# Side-chain requirements for a minibinder against a bacterial HNH endonuclease

This site on a bacterial HNH endonuclease poses a mixed chemical problem: a binder must accommodate exposed backbone, small nonpolar side chains and several lysines and arginines at once. All structures here are computed, and each verdict reflects a predicted interface rather than a measured affinity.

Target sequence: MTTNYTNTFIAVAPDCPVVVAEAPPVTATPTVAALQFELISEHPYEMTSDEILFAVHAIRNSISEAERAVGWERFFAKDQACLRASPLGKRYGWGTHHDADGRVALHGIGTPEYDRLAYRTDITHKAAMRSSRA

Starting binder, 86 residues: YYEDEDLEYLFSFKAEIKGYTVYLDLYREKDPDSGKPYYVTISNGSKSGSVMFSGSKENLSQDEVYDLIDDNWDLVWEYALEGKLQ

This is the structural model for those sequences.
């Protein structure tokens, strides 16, 4: 299975509470969203959604380099939570752009690049999940 | 349950998960080009959160939805439930 999108911009959630993107909080034990933010912001357009999700899983479960191939197979044998469900787009104001190869970069609400991507007509548009239903 | 132009409602049930009594509502995205991910709303009757899982299966049973949430509880908590069920 895959969580990847291609040629897609995922806008922030309709009920995202911020008008300018914020880094997730720094905590003693990093949250999944904080790890995703660090990986994607340091490696723009280098990793697919699947690679990002697995990298966070590997960090949080201390999966060694030698174990990663087997760990990947086990991880993707089951359905996994998408980046659309992440607090990055739900709470902290980060859109994700998934390029033709499925590689991801963050673009924060309140920036010109976010707006340019949000108004492109040659790519697919989705939104991050709402945090609550009305 | 929730009505949305983009989501197909499938079913709801009540469950006990990790000591919480919750109501689970299962939906699936309608867009065939989306990969048709599953959307799960989790609520205690007053507050709710939601998560989305990539949908590899044609259908999920009630037990499979329970297992998906139970097996991924820490992530579900961080994504959807922290500050809602406490």
């Amino acid at each position: 299975m895959t969580t990847n999108y291609t040629n897609t911009f995922i806008a922030v959630a309709p009920d995202c509470p911020v008008v300018v993107a914020e880094a997730p909080p720094v905590t003693a034990t990093p949250t999944v969203a904080a790890l995703q933010f660090e990986l994607i912001s340091e490696h723009p357009y280098e990793m697919t959604s699947d690679e990002i999700l697995f990298a966070v899983h590997a960090i949080r479960n201390s999966i060694s380099e030698a174990e990663r191939a087997v760990g990947w197979e086990r991880f993707f044998a089951k359905d996994q939570a998408c980046l659309r469900a992440s607090p990055l787009g739900k709470r902290y104001g980060w859109g994700t752009h998934h390029d033709a190869d499925g590689r991801v970069a963050l673009h924060g609400i309140g920036t010109p690049e976010y707006d340019r991507l949000a108004y492109r007509t040659d790519i697919t548009h989705k939104a991050a999940m709402r945090s609550s239903r009305a | 349950y929730y009505e949305d132009e983009d989501l197909e409602y499938l079913f709801s049930f009540k469950a006990e998960i990790k000591g919480y009594t919750v109501y689970l509502d299962l939906y699936r995205e309608k867009d065939p080009d989306s990969g048709k991910p599953y959307y799960v709303t989790i609520s205690n009757g007053s507050k709710s959160g939601s998560v989305m899982f990539s949908g590899s299966k044609e259908n999920l049973s009630q037990d499979e939805v329970y297992d998906l949430i139970d097996d991924n509880w820490d992530l579900v908590w961080e994504y959807a439930l922290e500050g809602k069920l406490q």

The binder presents a helix and a sheet whose fourth strand pairs with target Gln80 and Cys82. Each candidate carries binder mutations and is compared with the parent, the best design so far.

## The pairing strand and neighboring helix

Candidate 1 is Glu29Tyr + Phe53Leu. Glu29 forms a salt bridge with target Arg84, while Phe53, on the pairing strand, covers target Asp79, Gln80 and Ala81. The result is a large predicted loss, with no reliable binding pose. Removing either the charge pair or the broad aromatic face could be responsible.

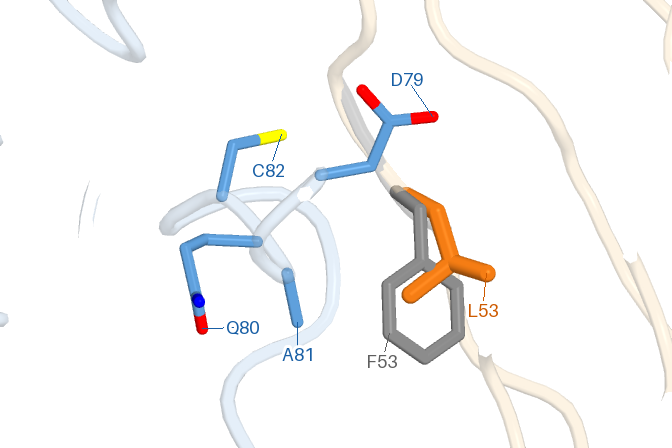
Phe53Leu beside target Asp79 to Cys82, with the old side chain gray, the new one orange and target residues blue. The close-ups each come from a single predicted structure, whose polar contacts are dashed; the discussion ignores those that don't recur across predictions.

Candidate 2, Asp31Gly + Gly55Tyr, alters two loop residues: Asp31 pairs with target Lys126, and Gly55 grazes target Asp79. It is predicted to destabilize the complex. Gly31 has no steady contact and Tyr55 only brushes target Met1 and Asp79, so the ring apparently offers little compensation.

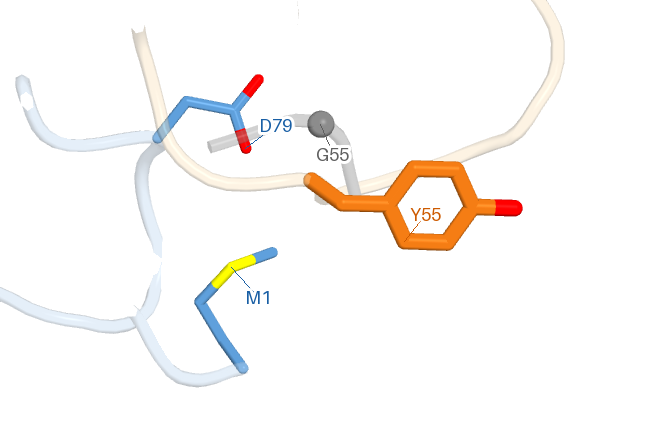
Gly55Tyr with target Met1 and Asp79.

Candidate 3 combines Phe53Ser + Glu78Asp. Besides stripping the ring from target Asp79 to Ala81, it shortens the helix residue Glu78, which touches target Thr31, hydrogen-bonds to the Val32 backbone and pairs with Arg60. This is expected to hurt severely. No dependable pose emerges, perhaps because the shorter side chains cannot reach their partners.

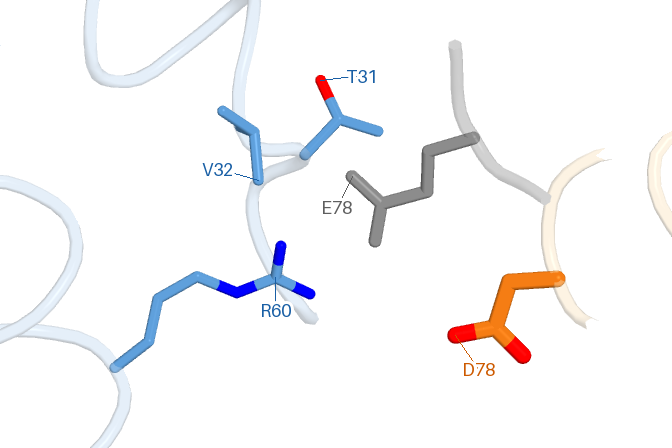
Glu78Asp, overlaid on the parent pose, with target Thr31, Val32 and Arg60.

In candidate 4, Phe53Leu + Gly55Pro, both residues start near target Asp79, the ring closely and the glycine marginally. The pair is predicted to be strongly deleterious and leaves the pose uncertain. Proline may distort the end of the strand, adding to any cost of losing the ring.

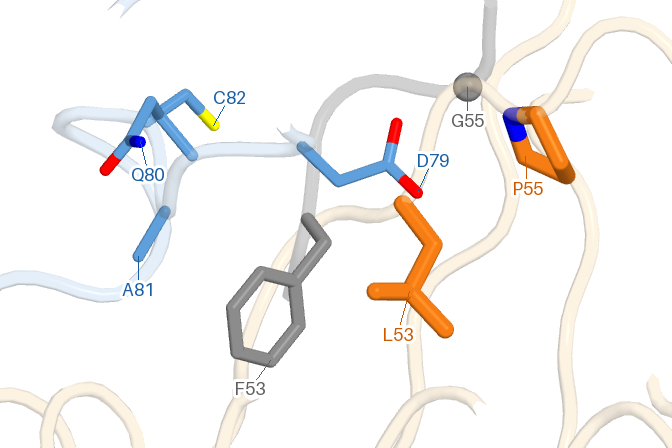
Phe53Leu + Gly55Pro with target Asp79 to Cys82.

Candidate 5, Val51Ile + Ala80Thr, enlarges a strand residue that skims target Ala85 and Met129 and a helix residue that skims target Lys90. A predicted loss follows, without a trustworthy pose. These light contacts may leave little spare room.

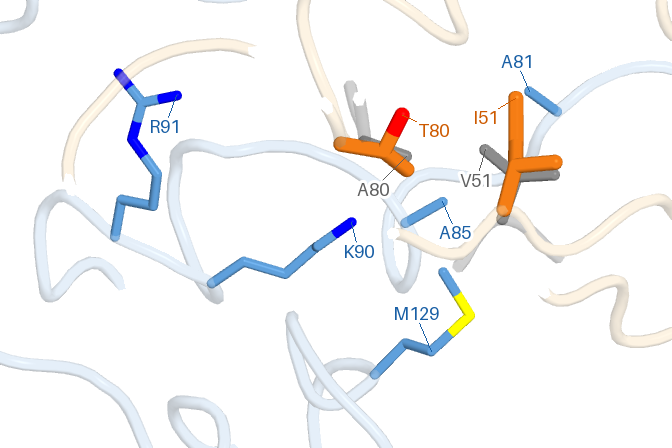
Val51Ile + Ala80Thr with target Ala81, Ala85, Lys90, Arg91 and Met129.

Candidate 6 is Ser56Glu + Glu78Asp. Ser56, in a loop, touches target Met1 and hydrogen-bonds to Asp79; Glu78 holds target Thr31, Val32 and Arg60. The complex is predicted to be greatly destabilized, and its geometry is unresolved. Glu56 could repel target Asp79, while Asp78 may again fall short.

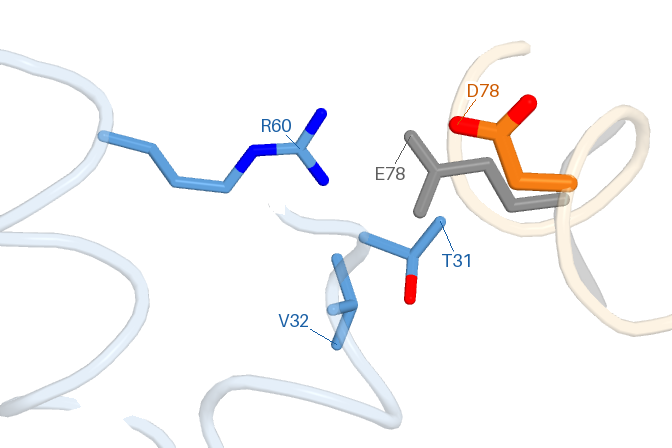
Glu78Asp, superimposed on the parent pose, beside target Thr31, Val32 and Arg60.

Candidate 7, Ser48Pro + Gly55Glu, changes both ends of the pairing strand, where Ser48 lightly meets target Ser131 to Arg133 and Gly55 lies by target Asp79. The predicted loss is large, with no settled pose. Proline removes a backbone hydrogen-bond donor and glutamate brings like charges together; either might disturb the strand.

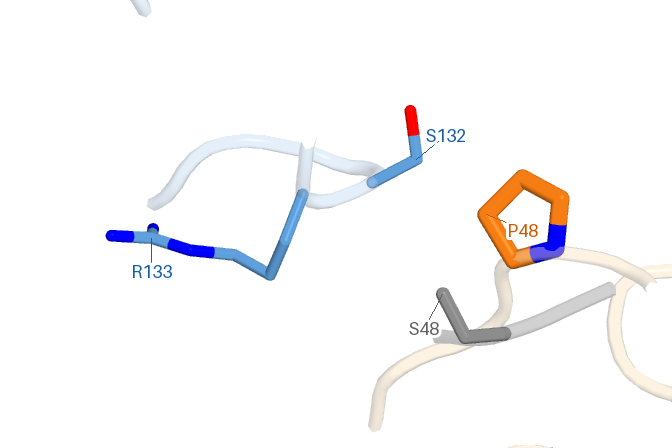
Ser48Pro, placed on the parent pose, with target Ser132 and Arg133.

Candidate 8 carries Glu78Tyr + Lys84Val. Glu78 engages target Thr31, Val32 and Arg60, and binder Lys84 hydrogen-bonds to the backbone of target Ser131. The mutations are expected to hurt greatly. The binder cannot be placed reliably, plausibly because neither replacement reproduces the original polar contacts.

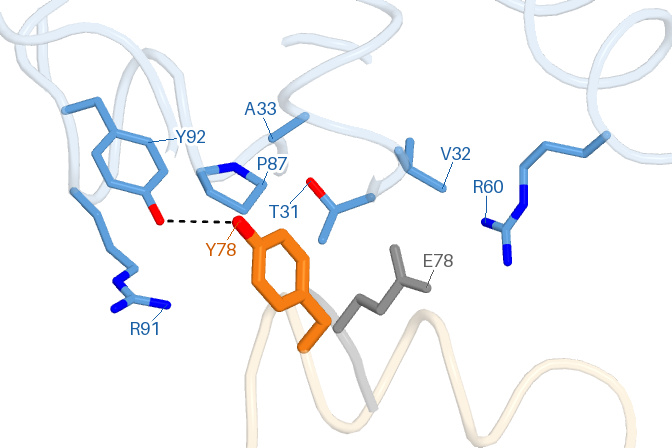
Glu78Tyr with target Thr31 to Ala33, Arg60, Pro87, Arg91 and Tyr92.

Candidate 9, Thr41Asp + Phe53Met, changes a sheet residue just within reach of target Arg133 and the ring over target Asp79 to Ala81. It is predicted to be deleterious, again lacking a reliable pose. Flexible methionine may be an incomplete substitute for a flat ring, although Asp41 could also contribute.

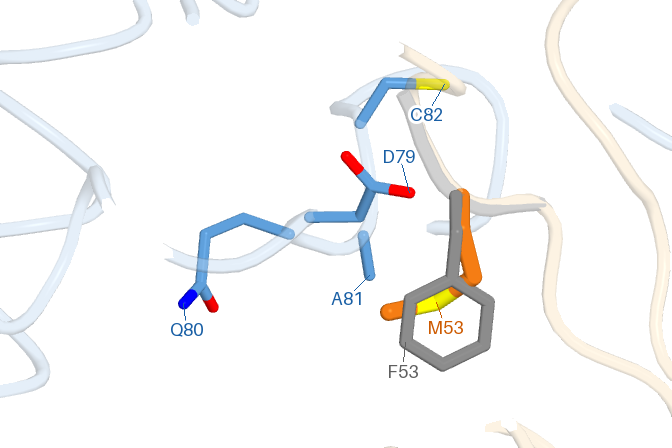
Phe53Met with target Asp79 to Cys82.

Candidate 10, Leu68Phe + Ala80Phe, replaces helix residues that have only glancing contact with target Asp79 and Lys90, respectively. A large predicted loss results, and no pose is well supported. Both mutations tried at binder position 80 add bulk, so crowding is possible, though neither is tested alone.

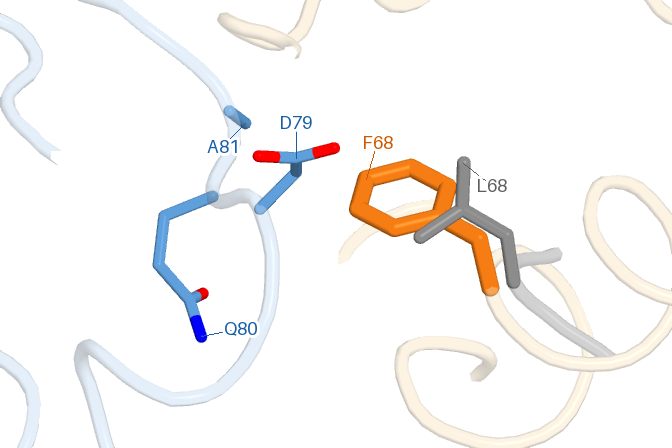
Leu68Phe with target Asp79, Gln80 and Ala81.

Candidate 11 is Gly49Asp + Asp71Trp. Gly49, on the pairing strand, grazes target Ser131, and Asp71, on the helix, forms a salt bridge with target Lys78. The combination is expected to hurt. Asp49 nevertheless pairs with target Lys90 and Arg91 and hydrogen-bonds to Ser131, while Trp71 rests against target Lys78. Losing the Asp71 bridge and the bond from binder Lys84 to target Ser131 may outweigh these and other new contacts.

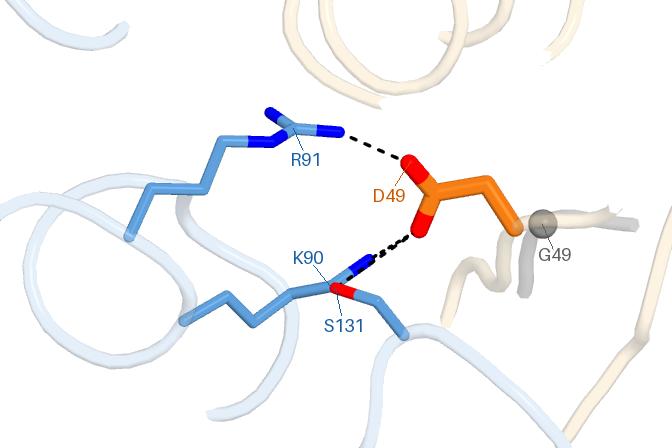
Gly49Asp with target Lys90, Arg91 and Ser131.

## The target's N-terminus and central loop

Candidate 12 is Ser34Asn + Ser54Ala. The loop residue Ser34 lies loosely by target Tyr5 and Lys126, and Ser54 pairs backbone to backbone with target Gln80. This gives a predicted gain and becomes the parent. Ala54 keeps the pairing and adds contact with target Thr3, while Asn34 brushes target Thr2, Asn4 and Tyr5. A closer fit to the N-terminus may explain the gain, even though binder Asp31 releases target Lys126 and Phe53 loses contact with target Asp79.

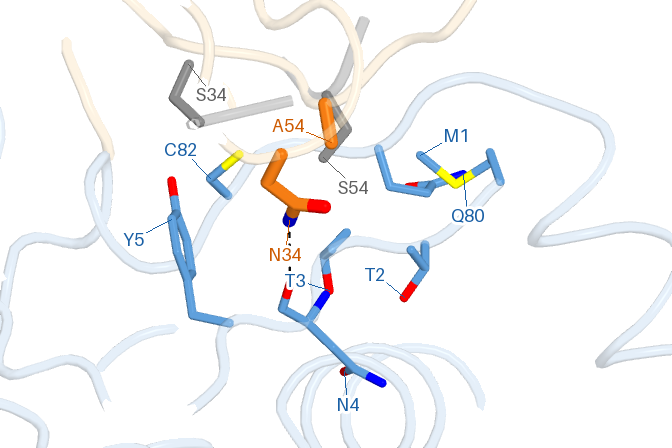
Ser54Ala + Ser34Asn with target Met1 to Tyr5, Gln80 and Cys82.

Candidate 13, Ser50Glu + Phe53Ala, alters a strand residue whose backbone bonds to target Lys90, along with the ring against target Gln80 and Ala81. It is predicted to destabilize the complex severely, and yields no credible pose. Alanine probably leaves a gap; the effect of Glu50 cannot be separated.

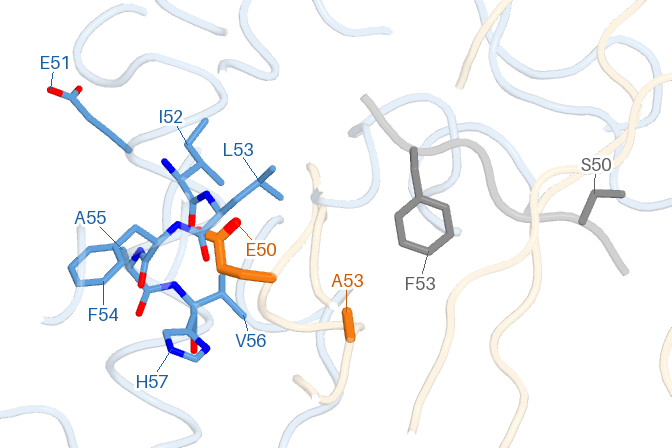
Phe53Ala + Ser50Glu, overlaid on the parent pose, with target Glu51 to His57.

Candidate 14 is Tyr38Phe + Glu78Leu. Tyr38, in the sheet, touches and hydrogen-bonds to target Asp79, while Glu78 contacts target Thr31, Val32 and Arg60. The outcome is a large predicted loss with an uncertain pose. Both replacements remove side-chain oxygens, suggesting that nonpolar contact alone is insufficient at one or both positions.

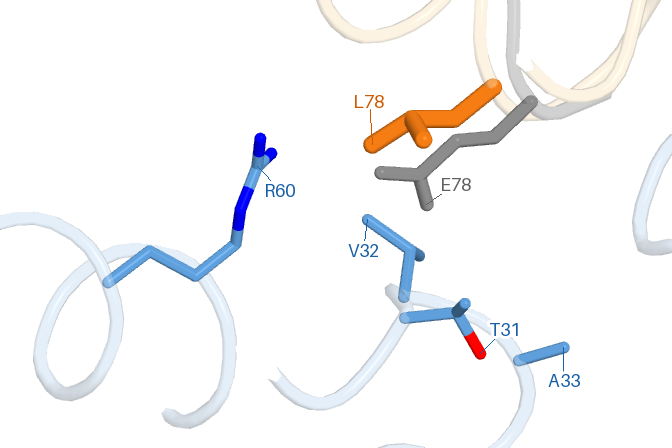
Glu78Leu with target Thr31, Val32, Ala33 and Arg60.

Candidate 15, Gly35Ser + Pro37Lys, changes a loop residue and a nearby strand residue, neither in steady contact with the target. It is predicted to be beneficial and is carried forward. Ser35 stays out of contact, but Lys37 lies along target Thr3 and Tyr5 and hydrogen-bonds to the Asn4 backbone, a role that suits its long chain and terminal amine. New salt bridges, from binder Asp6 to target Arg84 and Lys126 and from binder Asp25 to target Arg133, may also help.

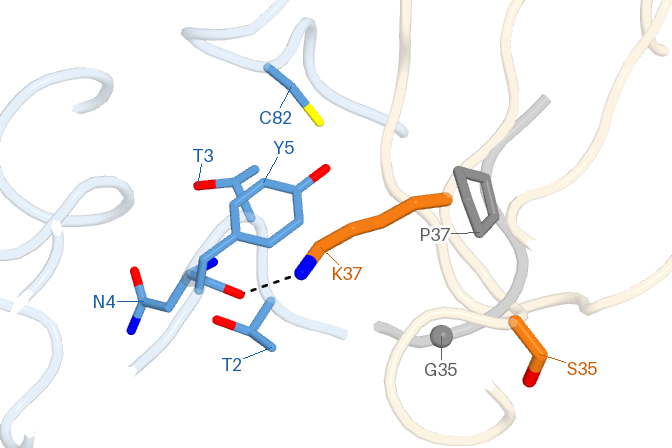
Pro37Lys + Gly35Ser with target Thr2 to Tyr5 and Cys82.

## The sheet and its target contacts

Candidate 16 is Leu7Phe + Phe53Leu. Leu7, on the first strand, has no steady target contact; in this parent, Phe53 covers target Asp79 to Ala81. The pair is predicted to be highly deleterious, without a dependable pose. Phe53Leu has now accompanied large losses with three different partners, which implicates the missing ring.

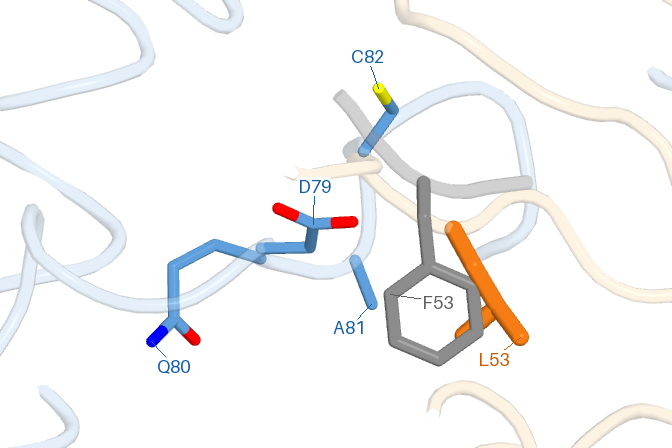
Phe53Leu, superimposed on the parent pose, with target Asp79 to Cys82.

Candidate 17, Val22Phe + Tyr39Glu, alters two sheet residues. Val22 makes no lasting target contact, whereas Tyr39 lies against target Met129 and hydrogen-bonds to the Arg130 backbone. The mutations are predicted to stabilize the complex, making this the new parent. Glu39 retains the Met129 contact and forms a salt bridge with target Arg133, which binder Asp25 gives up. Charge complementarity is a plausible cause, although Phe22, still out of contact, could act through the fold.

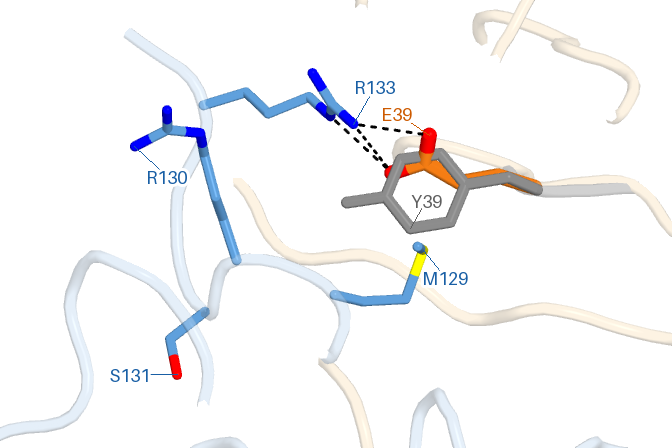
Tyr39Glu with target Met129, Arg130, Ser131 and Arg133.

Candidate 18 is Ala54Lys + Glu78Asp. Ala54 touches target Thr3 and pairs with Gln80. Glu78 now contacts target Thr31 and Val32, hydrogen-bonds to the Val32 and Ala33 backbone, and bonds through its own backbone to target Arg91. The predicted loss is large, and the pose is unresolved. Lysine may crowd the target's N-terminus, but Glu78Asp also appears in two earlier large losses.

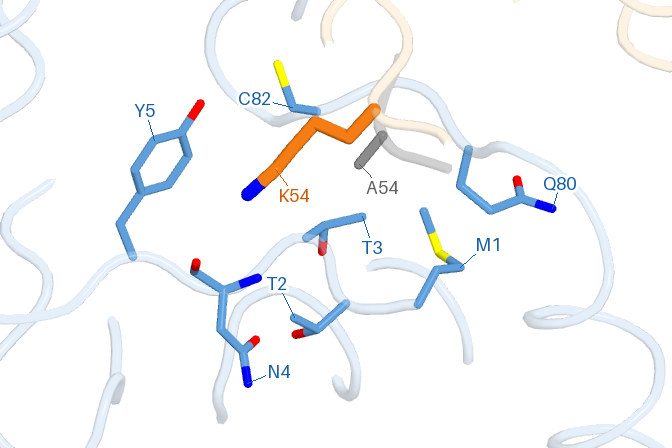
Ala54Lys with target Met1 to Tyr5, Gln80 and Cys82.

## The resulting interface

The best design is candidate 17, carrying Val22Phe + Ser34Asn + Gly35Ser + Pro37Lys + Tyr39Glu + Ser54Ala. It shows a large predicted gain over the start, with a confidently modelled interface.

Final binder: YYEDEDLEYLFSFKAEIKGYTFYLDLYREKDPDNSKKYEVTISNGSKSGSVMFAGSKENLSQDEVYDLIDDNWDLVWEYALEGKLQ

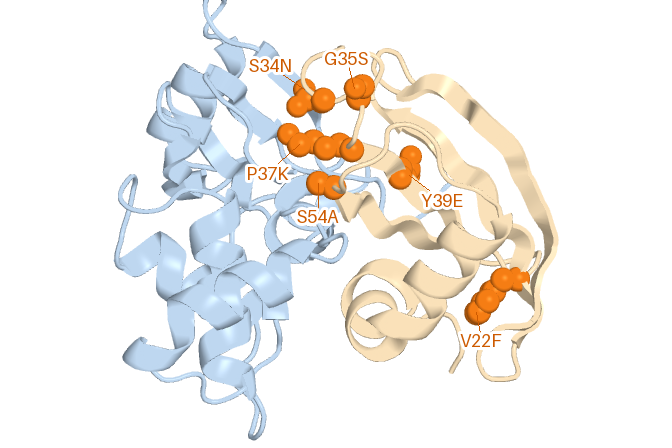
The final complex, with the target pale blue, the binder pale orange and side chains that differ from the start as orange spheres.

Mutations always come in pairs, so individual preferences remain inferences. The predictions favor a strand in which binder Met52 and Ala54 pair with target Cys82 and Gln80, with aromatic Phe53 between them. On the helix, they favor glutamate at position 78, long enough to reach the backbone of target Val32 and Ala33. Binder Tyr79, never mutated, covers target Val32, Ala81 and Ala85 to Pro87 and hydrogen-bonds to Gln36.

Around this core, the predictions favor a small side chain at binder position 54 and lysine at 37 against the target's N-terminus, with the Tyr38 hydroxyl retained near target Asp79. Acidic residues suit the basic rim: binder Asp6 and Glu29 meet target Arg84 and Lys126, Glu39 meets target Arg133, and Glu82 meets target Arg91.

Replacing Phe53 or Glu78 accompanies a predicted loss in every case tried. The predictions also argue, less firmly, against proline at the ends of the pairing strand, added bulk at binder positions 55 and 80, and acidic side chains close to target Asp79.